An antibody Fv against a Lentibacillus restriction endonuclease subunit S

A tyrosine in one of the target's loops is the landmark of this site, which also takes in a leucine, a valine and several basic and amide side chains. The target was restriction endonuclease subunit S from Lentibacillus, possibly a single domain of it. All structures and outcomes here were predicted by modelling, and although plausible, none has been checked by experiment.

Target sequence: MLVAALFAYHNGTLLQRLTESEHGLPSMVYDRQMLDKDAGEYIRHSESPKMVMLDEASDAKRIYEGDIVMQLMTEKCAIVSPEHAGAILPYNFMHIEVDTDRINPFYFVYWWDWSPEALAQRHQMKQGSSSVQKITARQLQDLHITLPPLDKQQRMGKVNQNRKRIQYLRQKREALMDQYLAQQFFRRNMYDDNRKTTPATG

Starting Fv: VH: QVQLKESGPGLVAPSQSLSITCTVSGFSLTSYAVNWIRQPPGKGLEWLGMITTDGSTSYNSALKSRLSITKDNSKSQVFLKMNSLQTDDTARYYCARDPGEEDAGWFFEYWGQGTLVTVSA VL: DIQMTQTTSSLSASLGDRVTISCRASHDVFNYLNWYQQKPDGTLKLLIYYRKDLDSGVPSRFSGSGSGTDYSLTISNLEQEDVATYFCQQDEDNPLTFGGGTKLEIK

Co-folded model of the target and the binder:
């Protein structure tokens, strides 16, 4: 039995207490859309990230490529992509630091999302009567994970990365096909008899 | 600027129901959750419950059977209702804003001034 | 439920003093520990969230410390305006709970 006490958990920054500087540099603020993209989802109507102007002395929590992040209210996890490196992590998120000599981050996310071991523990966390919940630090502290050898973790992590890549491409293809079909439908319908029709004038 | 203001009945008879309105300004109830906290005279603070941006509620289990929190986003109002009042429900009742769902903190950064409710025959 | 205890209910100190107010939780609250100031007129204000982070506009003479189940609020260079009751509160788990308060008076 392996105790998840080897993980370090780091809270994000309270956005309302950030002190912006007119002369600061722009920083992205990590959000649900960025989390979804890092989890392998294609976003059809992507919005530009929120930006804050911070000076160099700011102690706001930043995340970098390869970091594991979890949104506390939804329990959704992802690995930060290069696109989102340096973003400010909000208080609703937690950065989960692992010893990469022992735990492959892509395996951890795969385990969290799909393993019977993780799913059983997550189900047990939801046995309260409250309709409003976030995962607690004690619940994270009490997690149990059974780790295969690191080389097997790496192979399983790669399989999940490839699965997510395929899912992303399928979602993108579906979105482009929907756009194409709608464009063809409305062009043909607007095109018919337009040159032969005399407009009614009142 | 962020403000919260409680408006209540002042004096209520035992076994009756309490209704308090929290009117907010400077922020939207679609962006921030609101909490209710009370303080009996000379005593400490007791969290009663909360209502989130989407209208979900959470209540202190000791009081859950008597409490109802609702809101009207368009009027910027949150409502606390408590049934079956007893004299030990005499307290100053506060509404307070937490940091919102983006930050998921459950601490109370802005408070109303509180309204005293006395339960006596 | 997580019980919060402030064993010192009242404390007297002189202007300019450094005072420490203690708060103990029945279970580890993992630094999800906040501090509030209640003025004599009943007005409440957030001082510190997440163990040590100061709310906007709070003077730097206030500081928070601790871990696990034991937390402290320290006020250095005590001023007349610091006459108040101080409450700790945890937001690790529901229900959200407060300590009993520590009333600070100046001699």
């Amino acid at each position: 039995m392996l105790v998840a006490a080897l993980f370090a958990y780091h809270n994000g920054t309270l956005l309302q207490r950030l002190t912006e500087s007119e002369h600061g540099l722009p920083s992205m603020v990590y959000d649900r859309q960025m989390l979804d993209k890092d989890a392998g989802e294609y976003i059809r109507h992507s919005e530009s990230p929120k930006m804050v102007m911070l000076d160099e002395a700011s102690d706001a929590k930043r995340i970098y490529e390869g970091d594991i992040v979890m949104q506390l209210m939804t329990e959704k996890c992802a690995i930060v992509s290069p696109e989102h490196a340096g973003a400010i992590l909000p208080y609703n998120f937690m950065h989960i630091e692992v010893d990469t000599d022992r735990i492959n981050p892509f395996y951890f996310v795969y385990w969290w999302d799909w393993s019977p071991e993780a799913l059983a523990q997550r189900h047990q966390m939801k046995q309260g009567s409250s309709s409003v919940q976030k995962i607690t630090a004690r619940q994270l502290q009490d997690l149990h994970i059974t780790l295969p050898p690191l080389d097997k973790q790496q192979r399983m992590g790669k399989v999940n990365q490839n699965r997510k890549r395929i899912q992303y491409l399928r979602q993108k293809r579906e979105a482009l096909m929907d756009q194409y079909l709608a464009q063809q439908f409305f062009r043909r319908n607007m095109y018919d008899d337009n040159r032969k029709t005399t407009p009614a004038t009142g | 600027q962020v403000q919260l203001k409680e408006s209540g009945p002042g004096l209520v008879a035992p076994s009756q129901s309490l209704s308090i309105t929290c009117t907010v300004s400077g922020f939207s109830l679609t962006s921030y959750a609101v909490n209710w906290i009370r303080q009996p005279p000379g005593k400490g603070l007791e969290w009663l419950g909360m209502i989130t941006t989407d209208g979900s509620t959470s209540y202190n289990s000791a009081l859950k059977s008597r409490l109802s929190i609702t809101k009207d986003n368009s009027k910027s109002q949150v409502f606390l209702k408590m049934n079956s009042l007893q004299t030990d429900d005499t307290a100053r009742y506060y509404c307070a804003r937490d940091p919102g769902e983006e930050d998921a903190g459950w601490f109370f950064e802005y408070w109303g001034q509180g309204t005293l409710v006395t339960v006596s025959a | 439920d997580i019980q919060m205890t402030q064993t010192t209910s009242s404390l007297s100190a002189s202007l300019g003093d450094r005072v420490t107010i203690s708060c103990r939780a029945s279970h580890d609250v993992f630094n999800y520990l906040n501090w509030y100031q209640q003025k004599p007129d009943g007005t409440l204000k957030l001082l510190i969230y997440y163990r040590k982070d100061l709310d906007s506009g709070v003077p730097s003479r206030f500081s928070g410390s601790g871990s696990g189940t034991d937390y402290s609020l320290t006020i250095s260079n005590l001023e007349q305006e610091d006459v108040a009751t101080y409450f700790c509160q945890q937001d690790e788990d529901n229900p959200l709970t407060f300590g009993g308060g520590t009333k600070l008076e100046i001699k």

Numbering runs sequentially along each chain. Antibody residues are marked heavy-chain or light-chain, and all others belong to the target. At the start, the tyrosine, Y91, touched heavy-chain CDR-H3 as well as light-chain Y32 and Y50. Heavy-chain CDR-H2 lay against V132, while light-chain CDR-L1 and CDR-L3 met the stretch from T136 to Q141. Each design was made from the incumbent, the best design up to that point, and compared with it.

The first design changed E to T at light-chain position 92, in CDR-L3, and was far inferior by the score. The glutamate had rested against T136 and A137 and hydrogen-bonded to the backbone of A137 and R138, where a loop gives way to a helix. Threonine is shorter and uncharged, and with it the complex could not be modelled reliably.

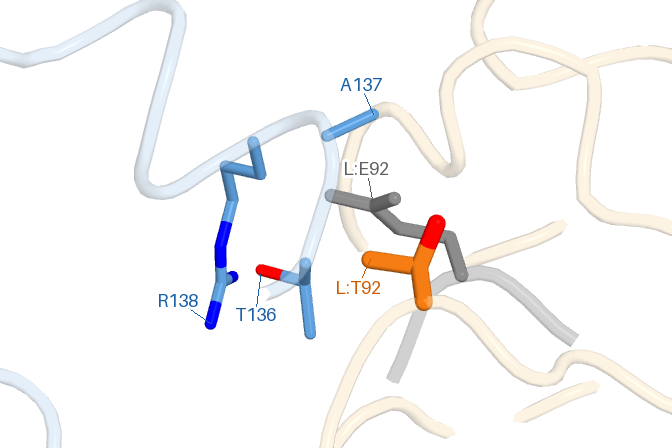
E to T at light-chain position 92 near T136, A137 and R138, with the old side chain gray, the new one orange and target residues blue. Throughout, dashed lines are the polar contacts of just the one model drawn; the text follows the consensus of the predictions, so the two can differ.

G to A at heavy-chain position 105, in CDR-H3, was predicted to boost binding. The glycine had only grazed Y91, whereas alanine packed against it. A methyl group suits the surface of an aromatic ring and also restricts the backbone, and either effect may have helped. Nearby, heavy-chain E102 gained a hydrogen bond to N92, and heavy-chain D103 traded its contacts with L15 for a hydrogen bond to Q16. This design became the incumbent.

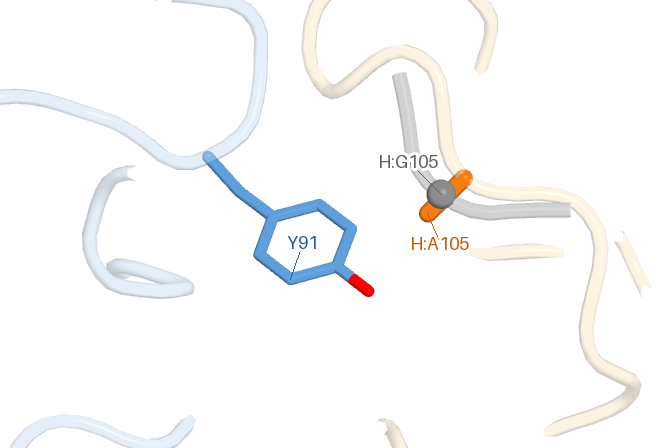
G to A at heavy-chain position 105, beside Y91.

With E to N at light-chain position 92, the antibody was predicted to bind far worse. Asparagine only brushed T136, A137 and R138, and the hydrogen bonds to their backbone were gone. Polarity alone was apparently not enough, and the glutamate stayed.

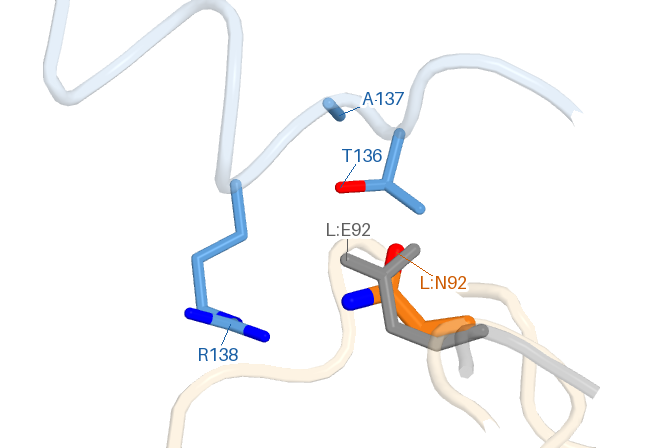
E to N at light-chain position 92, with T136, A137 and R138.

The next design paired A to Y at heavy-chain position 104 with Y to E at light-chain position 49, and was about level by the score. In CDR-H3, the tyrosine kept the alanine's packing on M73 and N92 and its backbone hydrogen bond to K134. In the light-chain framework, the glutamate still touched L14 but replaced packing on R17 with a salt bridge, while heavy-chain E109 lost its own bridge to R17. The arginine may simply have exchanged one acidic partner for another. Neither substitution was kept.

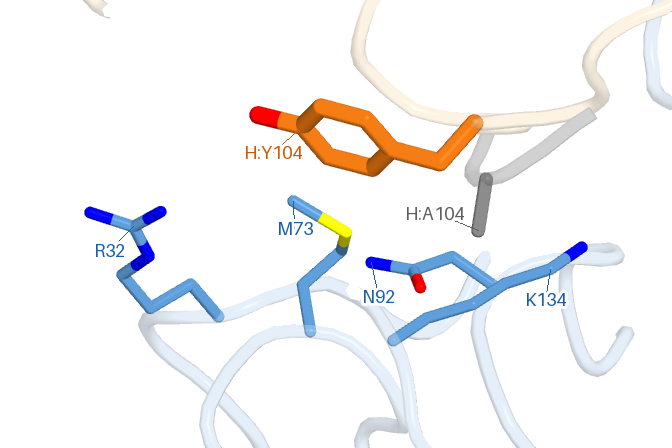
A to Y at heavy-chain position 104, among R32, M73, N92 and K134.

Y to G at light-chain position 49, together with S to N at light-chain position 56 in CDR-L2, left predicted binding about the same. Removing the ring ended its packing on L14 and R17, and the asparagine, like the serine, stayed at the fringe of the site. However, light-chain D53 now packed on L14, and the backbone of light-chain L54 hydrogen-bonded to R17. These neighbours may have compensated for the missing ring. The incumbent stood.

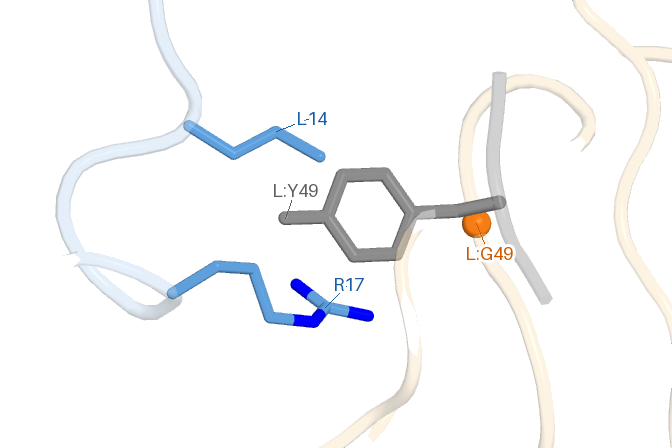
Y to G at light-chain position 49, next to L14 and R17.

E to V at light-chain position 92 was predicted to diminish binding sharply. Valine's short, branched hydrocarbon cannot reproduce the glutamate's hydrogen bonds to A137 and R138, and no trustworthy arrangement of the complex emerged. It was discarded.

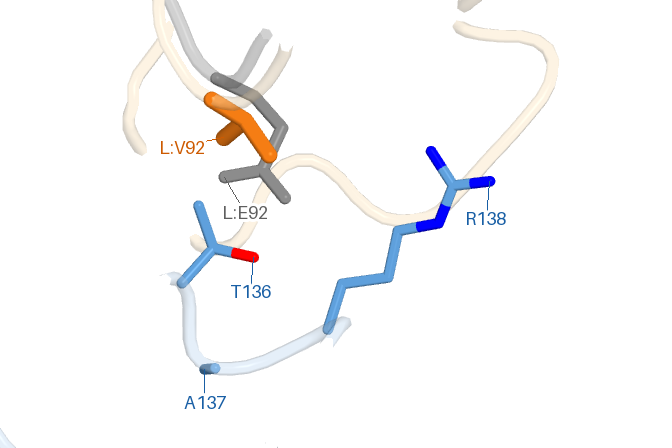
E to V at light-chain position 92, shown with T136, A137 and R138.

F to Y at heavy-chain position 107, in CDR-H3, was inferior by the score. Both rings packed on L14, and light-chain Y50 even gained a hydrogen bond to N11, so the contacts did not explain the decline. One possibility is that the added hydroxyl was poorly accommodated in a nonpolar spot. The phenylalanine was retained.

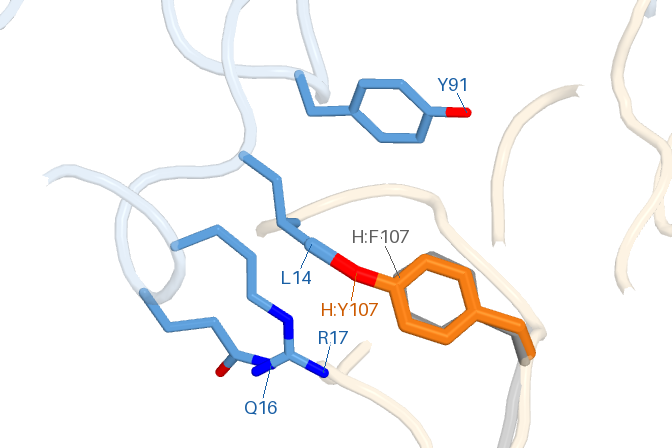
F to Y at heavy-chain position 107, with L14, Q16, R17 and Y91.

The design with F to M at light-chain position 30, in CDR-L1, was predicted to bind worse. Methionine touched the same helical residues, A137, R138 and Q141, but light-chain E92 lost its packing on A137. A broad, rigid ring probably covers this surface and supports its neighbour better than a flexible chain does, and the ring was kept.

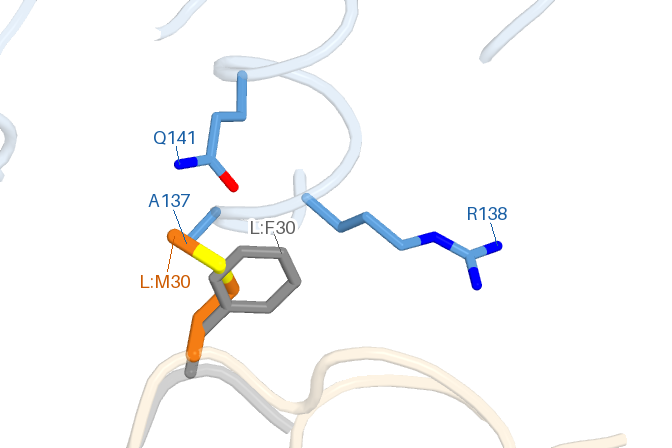
F to M at light-chain position 30, against A137, R138 and Q141.

Y to N at heavy-chain position 32, in CDR-H1, made little difference to the score. The tyrosine had only skimmed Q16, and the asparagine made no lasting contact, so there was presumably little to lose. The incumbent was unchanged.

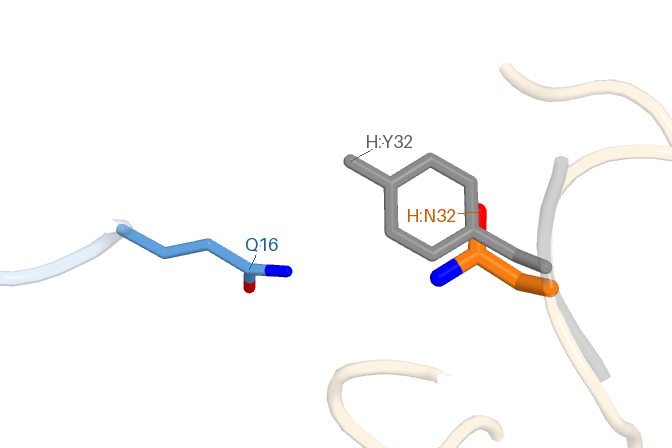
Y to N at heavy-chain position 32, near Q16.

E to L at light-chain position 92 proved far inferior by the score. Leucine is close to glutamate in size but offers nothing to the backbone of A137 and R138, and the model found no dependable binding geometry. Bulk did not appear to replace the carboxylate, which was retained.

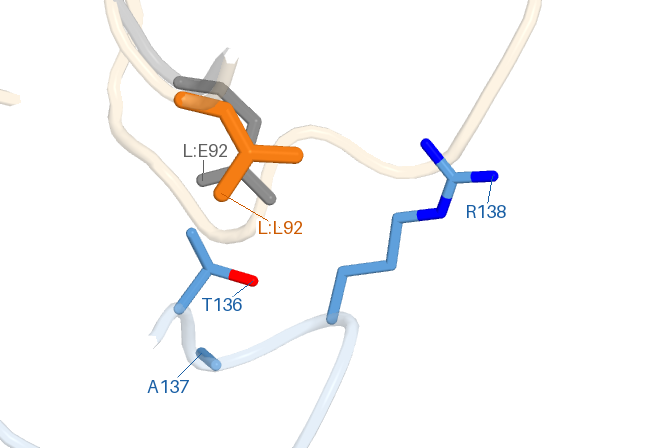
E to L at light-chain position 92, alongside T136, A137 and R138.

After D to W at heavy-chain position 103, in CDR-H3, predicted binding was essentially unchanged. The aspartate had packed on L14 and hydrogen-bonded to Q16. Tryptophan gave up that bond but spread over L14, L15, Q16 and P90, keeping the main-chain hydrogen bond with N92. A backbone hydrogen bond to K134 also passed from heavy-chain A104 to light-chain D91. The extra packing may only have offset the polar loss, and the aspartate stayed.

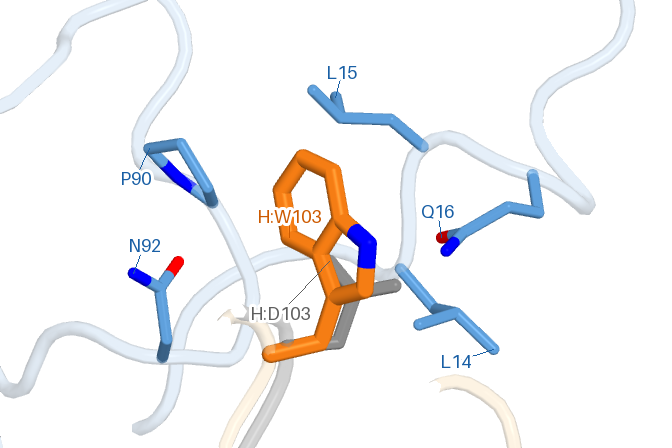
D to W at heavy-chain position 103, with L14, L15, Q16, P90 and N92.

G to D at heavy-chain position 100, also in CDR-H3, was superior by the score. The glycine had made no persistent contact, and the aspartate only grazed Q16. The larger changes lay along the loop: heavy-chain P99 packed on L14, heavy-chain W106 on Q133 and heavy-chain F107 on Y91, although heavy-chain D103 lost its hydrogen bond to Q16. The benefit was therefore probably indirect, with a less flexible backbone seating the loop better. This design became the incumbent.

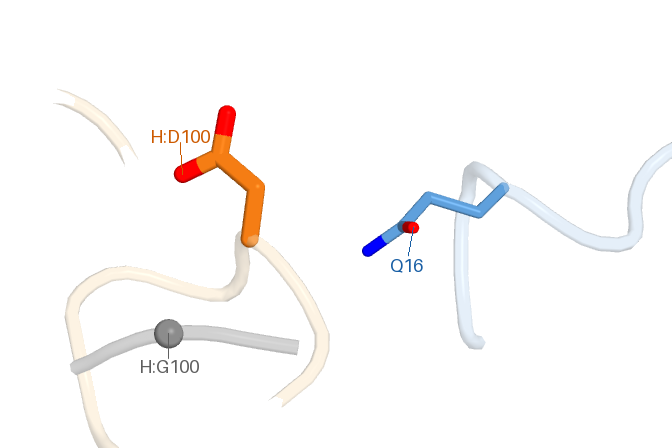
G to D at heavy-chain position 100, near Q16.

A design combining S to G at heavy-chain position 56 with E to D at heavy-chain position 109 was predicted to bind better. In CDR-H2, the glycine touched the target only lightly, as the serine had, but heavy-chain T57 and S58 gained hydrogen bonds to the backbone of V132, the latter giving up one to S130. In CDR-H3, the shorter acid lost the salt bridge to R17; heavy-chain P99 gained a backbone hydrogen bond to Q16, and heavy-chain A104 lost its contacts with N92 and K134. Glycine may have let CDR-H2 align with the target's backbone, but the two substitutions were not tested separately. Both passed into the new incumbent.

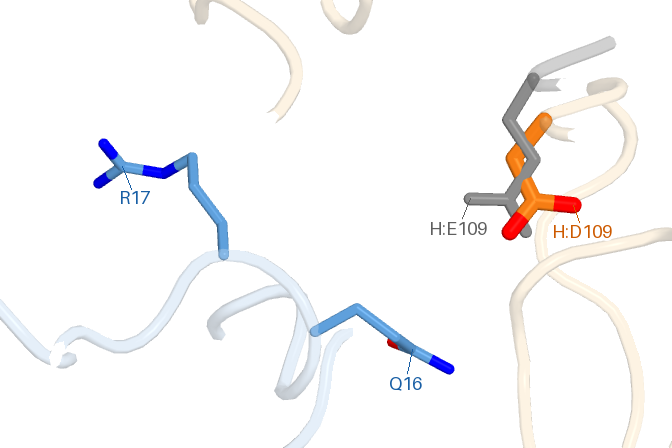
E to D at heavy-chain position 109, with Q16 and R17.

D to N at light-chain position 93, in CDR-L3, neither raised nor lowered the score appreciably. Packing on T136 faded to a glancing touch, which suggests that neither this contact nor the charge mattered much. The substitution was not adopted.

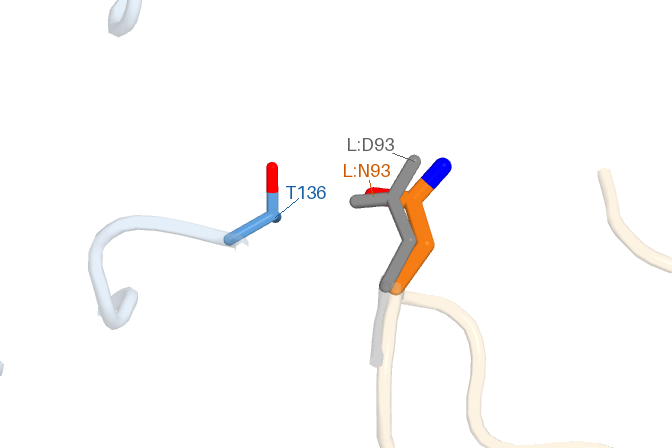
D to N at light-chain position 93, beside T136.

With E to D at heavy-chain position 102, in CDR-H3, the antibody was predicted to bind about as well as before. The shorter side chain lost a hydrogen bond to the backbone of R32, and heavy-chain P99 lost its bond to Q16. Both seemed dispensable here, but nothing was gained and the incumbent remained.

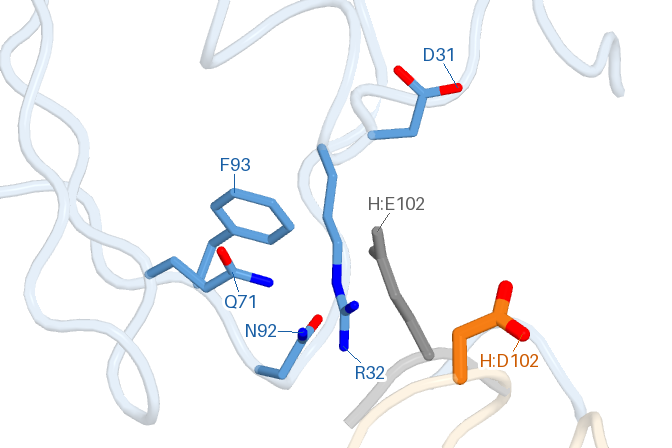
E to D at heavy-chain position 102, among D31, R32, Q71, N92 and F93.

E to D at light-chain position 92 was predicted to diminish binding. Aspartate kept the hydrogen bond to the backbone of A137 but lost the one to R138, along with the packing on T136 and A137, and several heavy-chain contacts shifted. The decline was milder than with threonine, asparagine, valine or leucine, suggesting that the carboxylate matters and that glutamate's extra methylene places it best. The glutamate was kept.

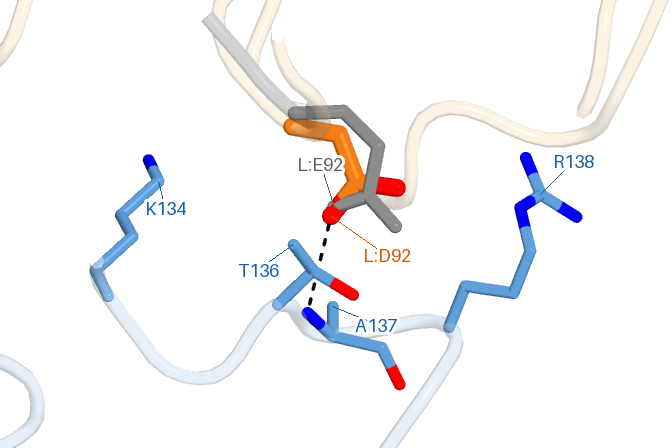
E to D at light-chain position 92, with K134, T136, A137 and R138.

The best design overall carried four heavy-chain substitutions: S to G at position 56, G to D at position 100, G to A at position 105 and E to D at position 109. It was far superior to the start by the score, and its interface was modelled with confidence. In that model heavy-chain D100 packed on N92, while heavy-chain E101 and D103 formed salt bridges with K50 and R32, respectively.

Final Fv: VH: QVQLKESGPGLVAPSQSLSITCTVSGFSLTSYAVNWIRQPPGKGLEWLGMITTDGGTSYNSALKSRLSITKDNSKSQVFLKMNSLQTDDTARYYCARDPDEEDAAWFFDYWGQGTLVTVSA VL: DIQMTQTTSSLSASLGDRVTISCRASHDVFNYLNWYQQKPDGTLKLLIYYRKDLDSGVPSRFSGSGSGTDYSLTISNLEQEDVATYFCQQDEDNPLTFGGGTKLEIK

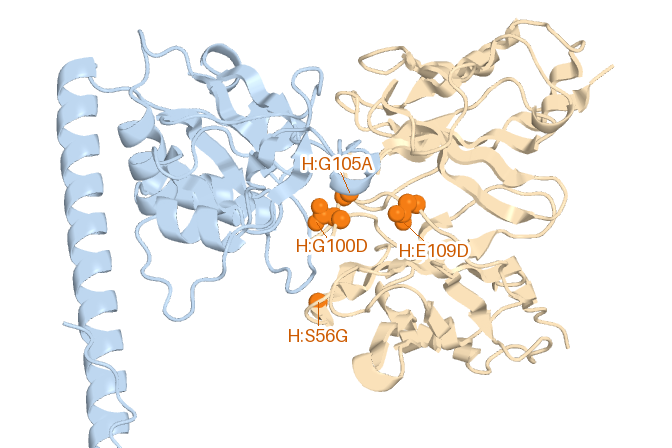
The whole final complex, with the target pale blue, the binder pale orange and side chains that differ from the start as orange spheres.

Above all, the predictions favor glutamate at light-chain position 92, where it can reach the backbone of A137 and R138, probably accepting hydrogen bonds from free amide groups at the start of the helix. They also favor phenylalanine at light-chain position 30 against that helix, phenylalanine at heavy-chain position 107 against L14 and Y91, and alanine at heavy-chain position 105 against Y91. Aspartate was preferred to glycine at heavy-chain position 100, and glycine at heavy-chain position 56 was favored as a pair with aspartate at 109, in a design that hydrogen-bonded CDR-H2 to the backbone of V132. Heavy-chain W106, lying across M73 and V132 to K134, and light-chain Y32 and Y50, bonded to N11, completed the modelled core but were never varied.

The predictions argue against shortening or neutralizing light-chain E92, replacing the ring of light-chain F30 with a flexible chain, or adding a hydroxyl to heavy-chain F107. Larger aromatics at heavy-chain positions 103 and 104, the latter tried only in a pair, brought no predicted gain, and a salt bridge to R17 appeared to be optional.